A nanobody against an anti-sigma factor antagonist

Our target was an anti-sigma factor antagonist from Acidimicrobiales, possibly a single domain of the full protein. The site took in an exposed strand edge near its C-terminus, together with neighbouring loops and helix ends.

The target sequence: MSDELSRPALLDVTVDRGATSTTILLAGDLDPATAPTLAAAIDEVVADPTVDALVLDLAGLAFVDSSGLRAFVTAREALADRGTGLVLRNPSPNTRRLLDITGLGEIIAVE

The starting nanobody, 113 residues long: DVQLQASGGGSVQAGGSLRLSCVASQNIGILWQMGWYRQVPGSQRERVALIHGDIIKYAGSVEGRFTISRDNAKNSIYLQMNNLKPEDSAVYYCRAIGRRLYWGQGTQVTVSS

Modelled complex:
Amino acid sequence: MSDELSRPALLDVTVDRGATSTTILLAGDLDPATAPTLAAAIDEVVADPTVDALVLDLAGLAFVDSSGLRAFVTAREALADRGTGLVLRNPSPNTRRLLDITGLGEIIAVE
Amino acid sequence: DVQLQASGGGSVQAGGSLRLSCVASQNIGILWQMGWYRQVPGSQRERVALIHGDIIKYAGSVEGRFTISRDNAKNSIYLQMNNLKPEDSAVYYCRAIGRRLYWGQGTQVTVSS
């Protein structure tokens, strides 16, 4: 039983700004309900014109579905229009498999 | 894996020119972000120039003096550096974002007053 006021966030976002890249660390679930949270975090980070590369650290993602993968594609397209690189880092084995199956590892940097 | 080899550094008098080259060991894609960064000892690396598709960006301190270009047939990017100043002295690194994030080895640029 969850109290509505005490429910934990389904996706946590932590931003770590570096000299040559900025990292968003993701923890939790990336799905239709939380994809807007990721999109908002990305928009806030890239409002800084000095951000040349955005790293999404996926080590804390417990869950990602097709809408989460679509969020990565949307991010890549938006960032490309700004000349900002996108890197996905530390995907779980399941996330790596989904990236491979969908072919996204061919168009988005994954490490 | 992809390796980046930077070259073309050297010593030059203020007002002089140098051309840096960065050659990738494999084909670079048109969608790869390629760029030049520089570092003075004791400081963080800073962006000098980058090219990502049709988008080119420069640090304000080099705009108008430096030109980045890409030759995909030679798997290379270049940095033409004109009107060099002592404050341009640094180790210059190339970086690529393609299948992963890759850094090249540095090449030293030294500008004497």
């Amino acid at each position: 039983m969850s109290d509505e006021l005490s429910r934990p966030a389904l996706l946590d976002v932590t931003v770590d700004r570096g000299a040559t890249s900025t990292t968003i660390l993701l923890a939790g679930d990336l799905d239709p309900a939380t994809a807007p949270t990721l999109a908002a975090a990305i928009d806030e980070v890239v409002a800084d014109p000095t951000v040349d590369a955005l790293v999404l650290d996926l080590a804390g993602l417990a869950f990602v579905d097709s809408s989460g993968l679509r969020a990565f594609v949307t991010a890549r397209e938006a960032l490309a229009d700004r000349g900002t690189g996108l890197v996905l880092r530390n995907p779980s084995p399941n996330t790596r498999r989904l990236l491979d199956i969908t072919g996204l590892g061919e168009i988005i940097a994954v490490e | 894996d992809v390796q980046l080899q930077a070259s073309g550094g050297g010593s030059v008098q203020a007002g002089g020119s140098l051309r840096l080259s960065c050659v990738a060991s494999q084909n670079i894609g048109i969608l790869w972000q390629m760029g030049w960064y520089r570092q003075v000892p004791g400081s963080q690396r800073e962006r000098v120039a980058l090219i990502h598709g049709d988008i080119i960006k420069y640090a304000g301190s080099v705009e108008g003096r430096f030109t980045i270009s890409r030759d995909n047939a030679k798997n290379s990017i270049y940095l033409q550096m004109n009107n060099l100043k002592p404050e341009d002295s640094a180790v210059y690194y190339c970086r690529a974002i393609g299948r992963r994030l890759y850094w090249g080895q540095g090449t030293q640029v030294t500008v004497s007053s």

Numbering runs sequentially along each chain and follows no antibody scheme. At the start, the binder's CDR3 lay along target Val110 and Glu111, and its CDR2 rested on the stretch from target Ala80 to Gly83. Its framework met target Ala19, Thr20 and Asp52.

However plausible they sound, all the structures and binding effects here were computed rather than measured. A script chose the edits, making each mutant from the best design so far, which I'll call the working design.

Mutant 1. What Arg95Met, Gly98Phe and Arg100Lys did to predicted binding, relative to the starting design, was reduce it sharply. No reliable pose emerged. In the binder's CDR3, Arg95 had hydrogen-bonded to the backbone of target Thr20, something methionine's side chain cannot do, while Gly98 and Arg100 had only grazed the target. That lost bond was a suspect, but three simultaneous edits left the cause open.

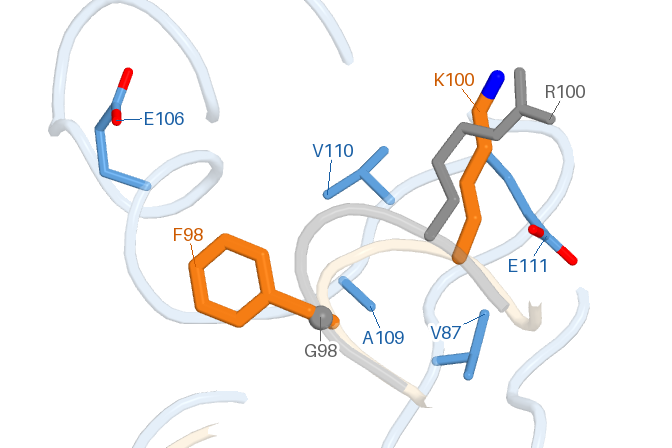
Arg100Lys and Gly98Phe laid onto the earlier pose near target Val87, Glu106 and Ala109 to Glu111, with old side chains gray, new ones orange and target residues blue. In every panel, a dashed line is a polar contact in that particular model; the text follows the consensus of the predictions, so the two can differ.

Mutant 2. Next came Leu50Ser, His52Met and Arg99Phe: a predicted improvement on the working design. In CDR2, serine scarcely reached target Asp52, where leucine had packed. The binder's flexible, nonpolar Met52 kept histidine's contacts with target Ala80 and Gly83 and added Thr84. In CDR3, Phe99 preserved the backbone pairing with target Val110. Meanwhile, binder Arg95 replaced binder Arg47 as the salt-bridge partner of target Asp52. No one edit could take the credit, and all three were carried forward.

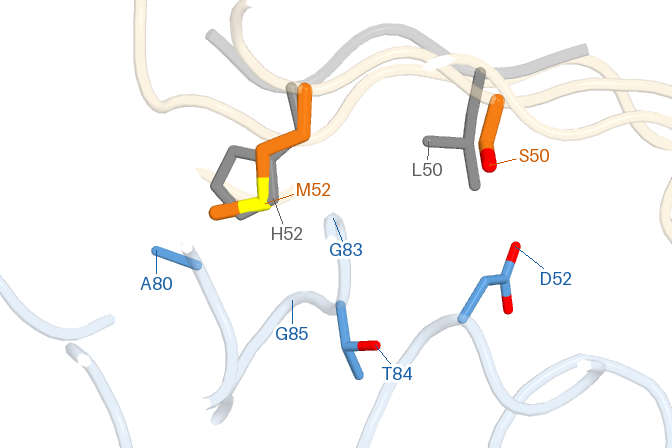
His52Met and Leu50Ser, with target Asp52, Ala80, Gly83, Thr84 and Gly85.

Mutant 3. With Gly98Arg in place, the binder was predicted to outperform the working design. This CDR3 glycine had only brushed target Ala109. Arginine paired with that residue backbone to backbone, and also hydrogen-bonded to the backbone of target Glu106. A long, positive side chain suits the exposed carbonyls at a helix end, which may explain the gain. Binder Ser50 also acquired a hydrogen bond to target Asp52, and binder Ile97 reached target Ala53. The edit was kept.

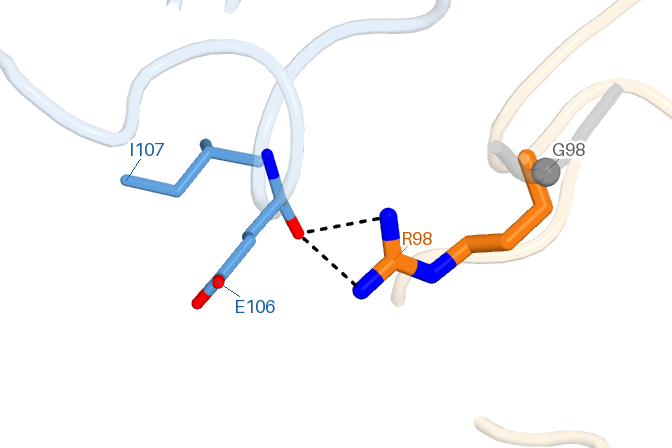
Gly98Arg, with target Glu106 and Ile107.

Mutant 4. What Phe99Leu did to modelled binding was weaken it greatly. Leucine retained the backbone bond to target Val110 and even packed against target Glu106 and Ile107. Farther off, however, binder Gln44, Lys57 and Ile97 lost contacts with target Ala19, Pro49 and Ala53, respectively. Perhaps the aromatic ring helped seat the whole binder, since the local contacts did not explain the drop.

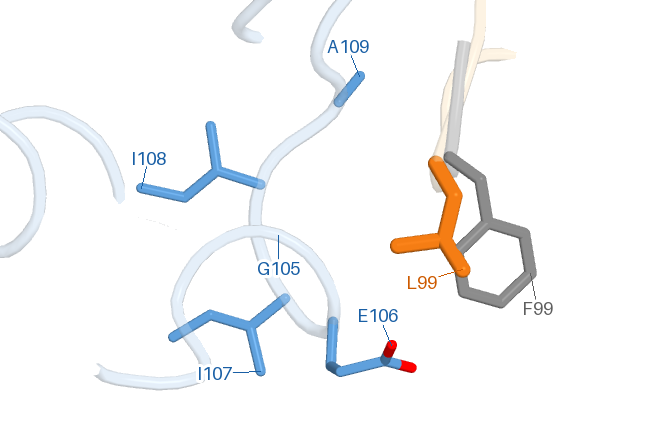
Phe99Leu, with target Gly105 through Ala109.

Mutant 5. Then Ser50Val: a large predicted regression from the working design. The binder could no longer be placed with any certainty. Serine had packed on target Asp52 and hydrogen-bonded to it, whereas valine offered a branched hydrocarbon to that carboxylate. Losing the hydroxyl probably mattered, though leucine had allowed a pose in the starting design, so valine's shape may have counted too.

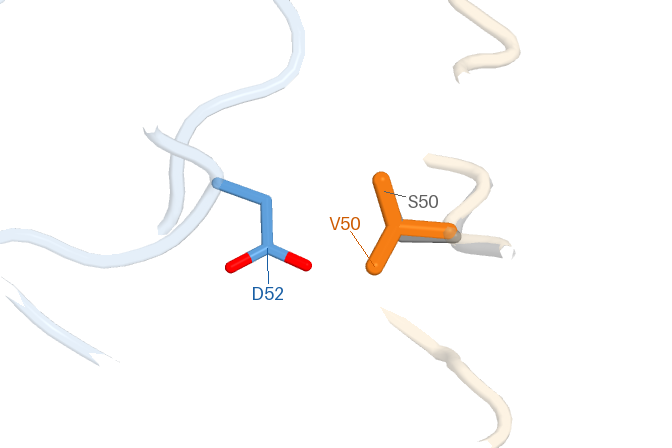
Ser50Val laid onto the earlier pose, beside target Asp52.

Mutant 6. With Met52Asp in place, the binder fell far short of the working design in the prediction. It found no dependable pose. Methionine had covered target Ala80, Gly83 and Thr84, a patch of small residues and exposed backbone. A short, negative side chain would presumably cover less of it and pay to shed water, with little compensation.

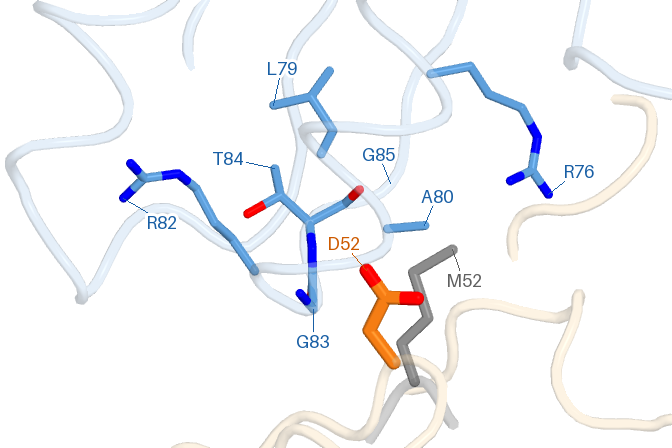
Met52Asp laid onto the earlier pose, with target Arg76, Leu79, Ala80 and Arg82 through Gly85.

Mutant 7. What Leu31Phe, Met52Asn and Arg98Gly did to expected binding was lower it steeply. In CDR1, phenylalanine merely skimmed target Arg76, as leucine had. Binder Asn52 held target Gly83 but let go of Ala80 and Thr84, and Gly98 gave up the hydrogen bonds to target Glu106 and Ala109. Reversing an earlier gain at position 98 probably contributed, but the shares could not be separated.

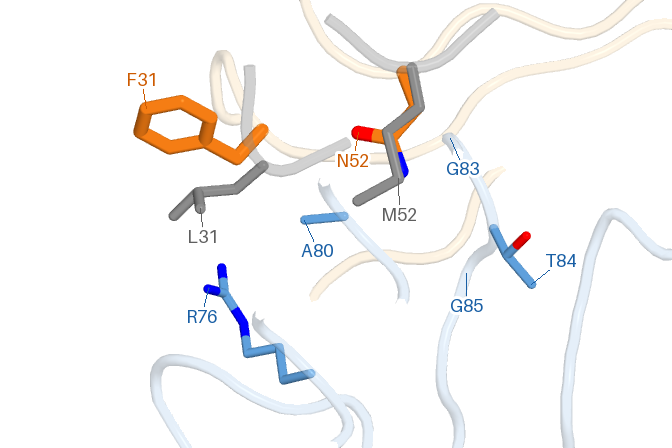
Met52Asn and Leu31Phe, with target Arg76, Ala80 and Gly83 through Gly85.

Mutant 8. For Arg100Trp, the prediction was a step back from the working design. Both side chains packed on target Glu111 from CDR3. Nearby, binder Arg98 switched its hydrogen bond from the backbone of target Glu106 to that of Ile107, and binder Phe99 settled against Glu106. The bulky ring may have nudged the loop, although the contacts offered no clear explanation.

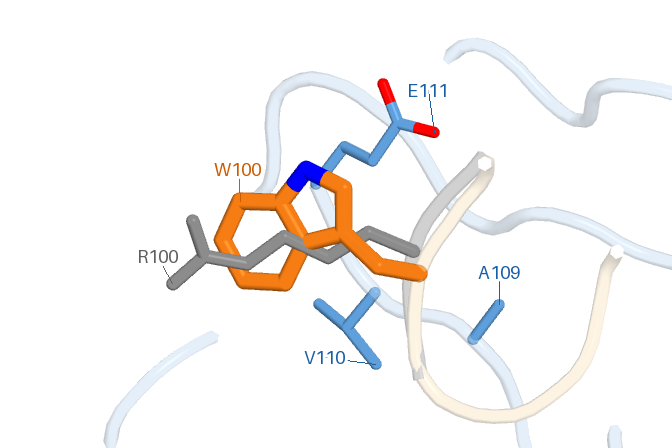
Arg100Trp, with target Ala109, Val110 and Glu111.

Mutant 9. With Ile30Arg and Leu31Gln in place, the binder was computed to do better than the working design. Neither residue at CDR1 position 30 held a steady target contact. Gln31, though, made a backbone hydrogen bond with target Arg76, which leucine had hardly met. Binder Arg98 now bonded to the backbones of both target Glu106 and Ile107, at the price of sitting near the like charge of Arg76. A more polar CDR1 plausibly suited this charged edge, but neither edit was tested alone. Both were carried forward.

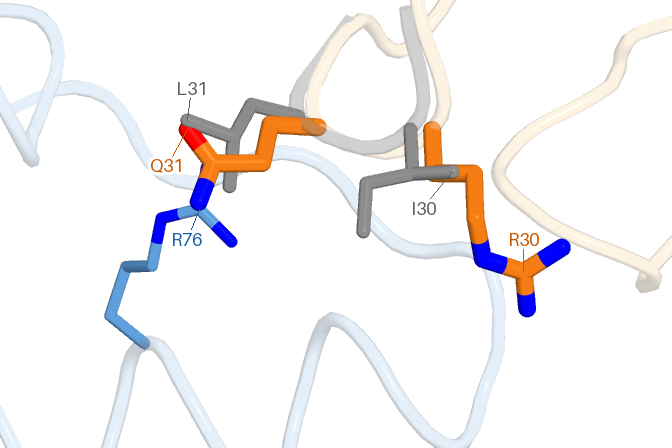
Leu31Gln and Ile30Arg, with target Arg76.

Mutant 10. What Ile97His did to predicted binding was cut it severely. The model settled on no trustworthy pose. This CDR3 isoleucine had rested on target Ala53, Gly85 and Val87, a nonpolar patch across the strands. A flat, polar ring would likely fit that surface poorly and leave its nitrogens short of partners.

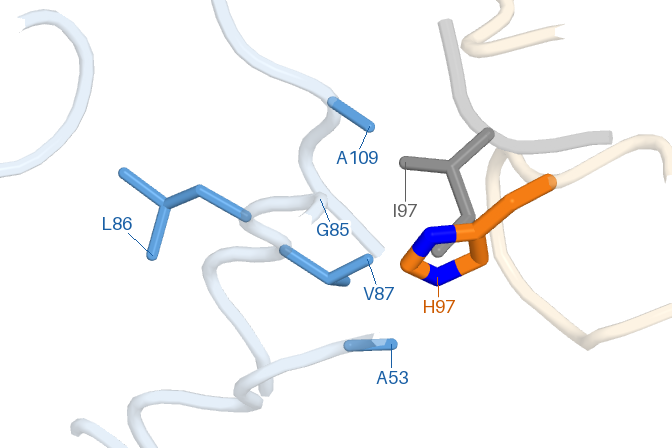
Ile97His, with target Ala53, Gly85, Leu86, Val87 and Ala109.

Mutant 11. Next, Arg95Lys: a major regression in the model. Lysine kept the salt bridge to target Asp52 but lost the hydrogen bond to the backbone of target Thr20. Binder Met52, Lys57 and Leu101 each shed a contact as well. Charge alone was apparently not enough, because arginine's broad guanidinium group could serve two partners where lysine served one.

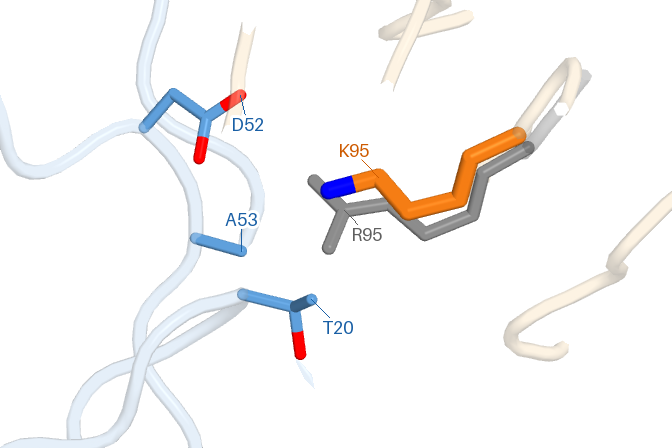
Arg95Lys, with target Thr20, Asp52 and Ala53.

Mutant 12. With Arg98Phe and Phe99Leu in place, the binder was expected to underperform the working design. Backbone pairing with target Ala109 and Val110 survived, and Leu99 again packed on target Glu106 and Ile107. Phe98 removed the like-charge contact with target Arg76, but also the hydrogen bonds to the helix end. Binder Gln31 and Leu101 lost their bonds to target Arg76 and Glu111. The drop was milder than for Phe99Leu alone on an earlier design, a warning against simply adding effects together.

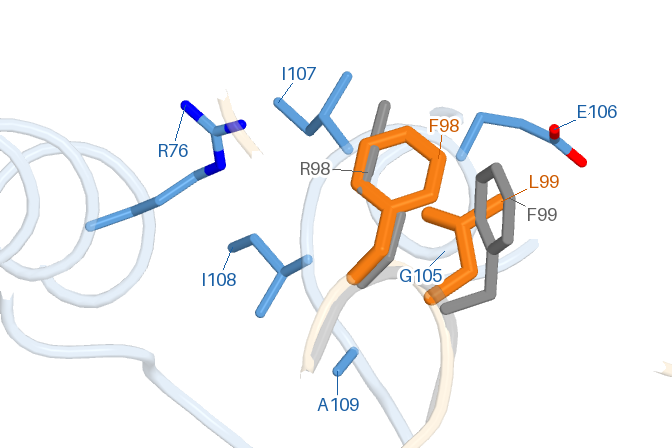
Phe99Leu and Arg98Phe, with target Arg76 and Gly105 through Ala109.

Mutant 13. What Ser50Phe and Arg98Gln did to computed binding was reduce it drastically. No convincing pose remained. Phenylalanine put a large ring where a small hydroxyl had met target Asp52, and glutamine had less reach than arginine, and no charge, for target Glu106 and Ile107. Either edit, or both, could have been responsible.

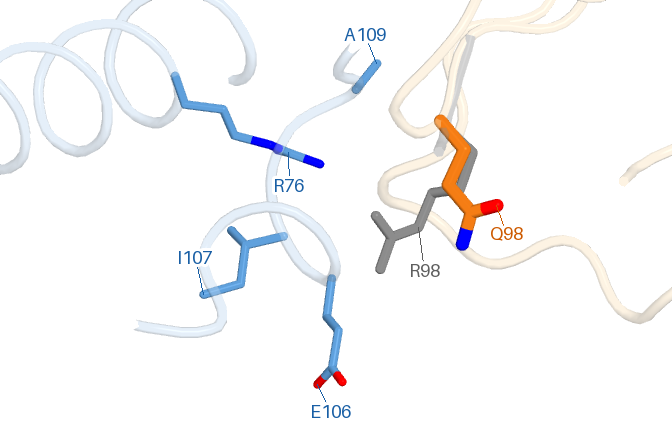
Arg98Gln laid onto the earlier pose, with target Arg76, Glu106, Ile107 and Ala109.

Mutant 14. Then Arg100Ala: essentially no predicted change from the working design. By this stage arginine only grazed target Ala109, Val110 and Glu111, and alanine did likewise. Binder Arg47 regained its salt bridge with target Asp52, to no evident net benefit. So the long, positive side chain looked dispensable here, even though tryptophan had been unwelcome. The working design kept Arg100.

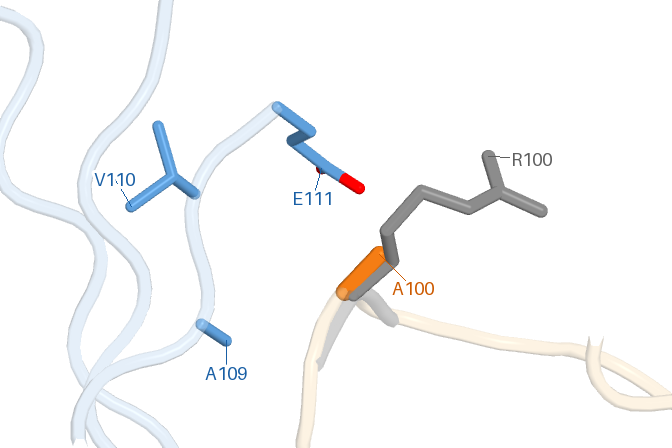
Arg100Ala, with target Ala109, Val110 and Glu111.

Mutant 15. With Arg95His in place, the binder was predicted to trail the working design by a wide margin. Its pose could not be pinned down. Histidine is shorter than arginine and mostly neutral, so it probably could not span the target's Thr20 backbone and Asp52 carboxylate. That reading agreed with the lysine result.

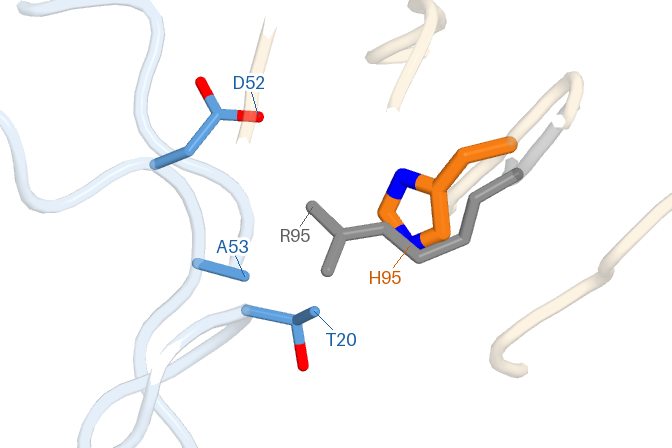
Arg95His, with target Thr20, Asp52 and Ala53.

Mutant 16. What Arg98Phe, Phe99His and Arg100Asn did to modelled binding was weaken it. Phe98 still paired with target Ala109 but made no bonds to the helix end. His99 packed on target Glu106 and lost the backbone bond to Val110, while Asn100 stayed peripheral. The bonds from binder Gln31 and Leu101 went too. The strand pairing seemed to fray, though no single edit could be blamed.

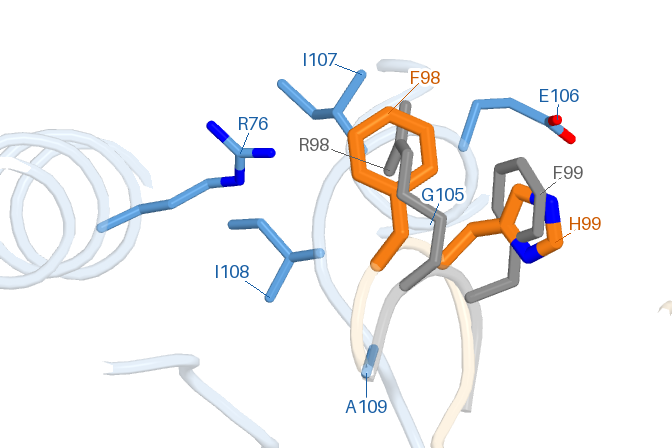
Arg98Phe and Phe99His, with target Arg76 and Gly105 through Ala109.

Mutant 17. For Arg98Trp, the prediction was a steep decline from the working design. Tryptophan retained the backbone pairing with target Ala109 but lost the bonds to target Glu106 and Ile107. As in mutants 12 and 16, binder Gln31 and Leu101 lost their bonds to target Arg76 and Glu111. This lone edit suggested that arginine helped secure the surrounding interface, and was worth the repulsion from Arg76.

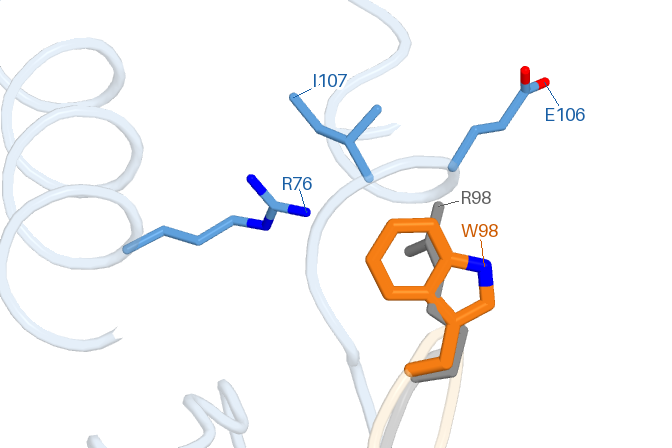
Arg98Trp, with target Arg76, Glu106 and Ile107.

The best design overall was mutant 9, carrying Ile30Arg, Leu31Gln, Leu50Ser, His52Met, Gly98Arg and Arg99Phe. It was predicted to bind far better than the starting nanobody, and its interface was modelled with confidence.

Its sequence: DVQLQASGGGSVQAGGSLRLSCVASQNIGRQWQMGWYRQVPGSQRERVASIMGDIIKYAGSVEGRFTISRDNAKNSIYLQMNNLKPEDSAVYYCRAIRFRLYWGQGTQVTVSS

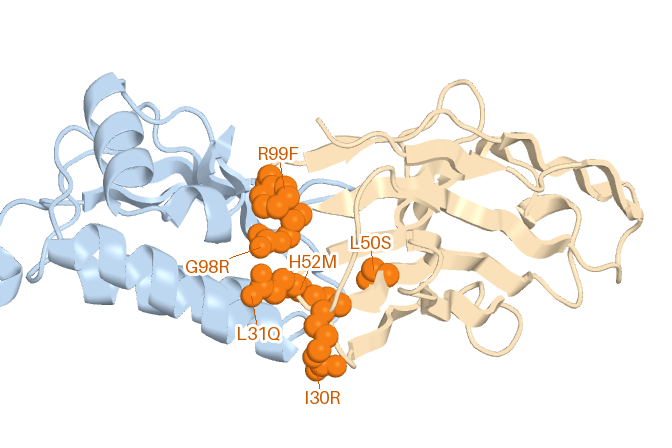
The whole final complex, with the target pale blue, the binder pale orange and the side chains that differ from the start as orange spheres.

So what did this target want? The predictions favored a CDR3 that paired its backbone with target Ala109 through Glu111 and carried particular side chains. Arg95 linked target Thr20 and Asp52, nonpolar Ile97 covered target Ala53, Gly85 and Val87, and Arg98 reached the backbone of target Glu106 and Ile107. At binder position 99, phenylalanine was preferred to leucine, for reasons that stayed unclear.

In CDR2, they favored a small hydroxyl at position 50, facing target Asp52, and a long, nonpolar side chain at position 52, over target Ala80, Gly83 and Thr84. In CDR1 they favored Arg30 and Gln31 as a pair, with the glutamine beside target Arg76. Binder Tyr37, Lys57 and Trp103 also supported the modelled interface, but were never varied.

The predictions argued against lysine or histidine at binder position 95, histidine at 97, an aromatic ring at 98, valine at 50 and aspartate at 52. Position 100 could shrink to alanine at no apparent cost, but tryptophan there was best avoided.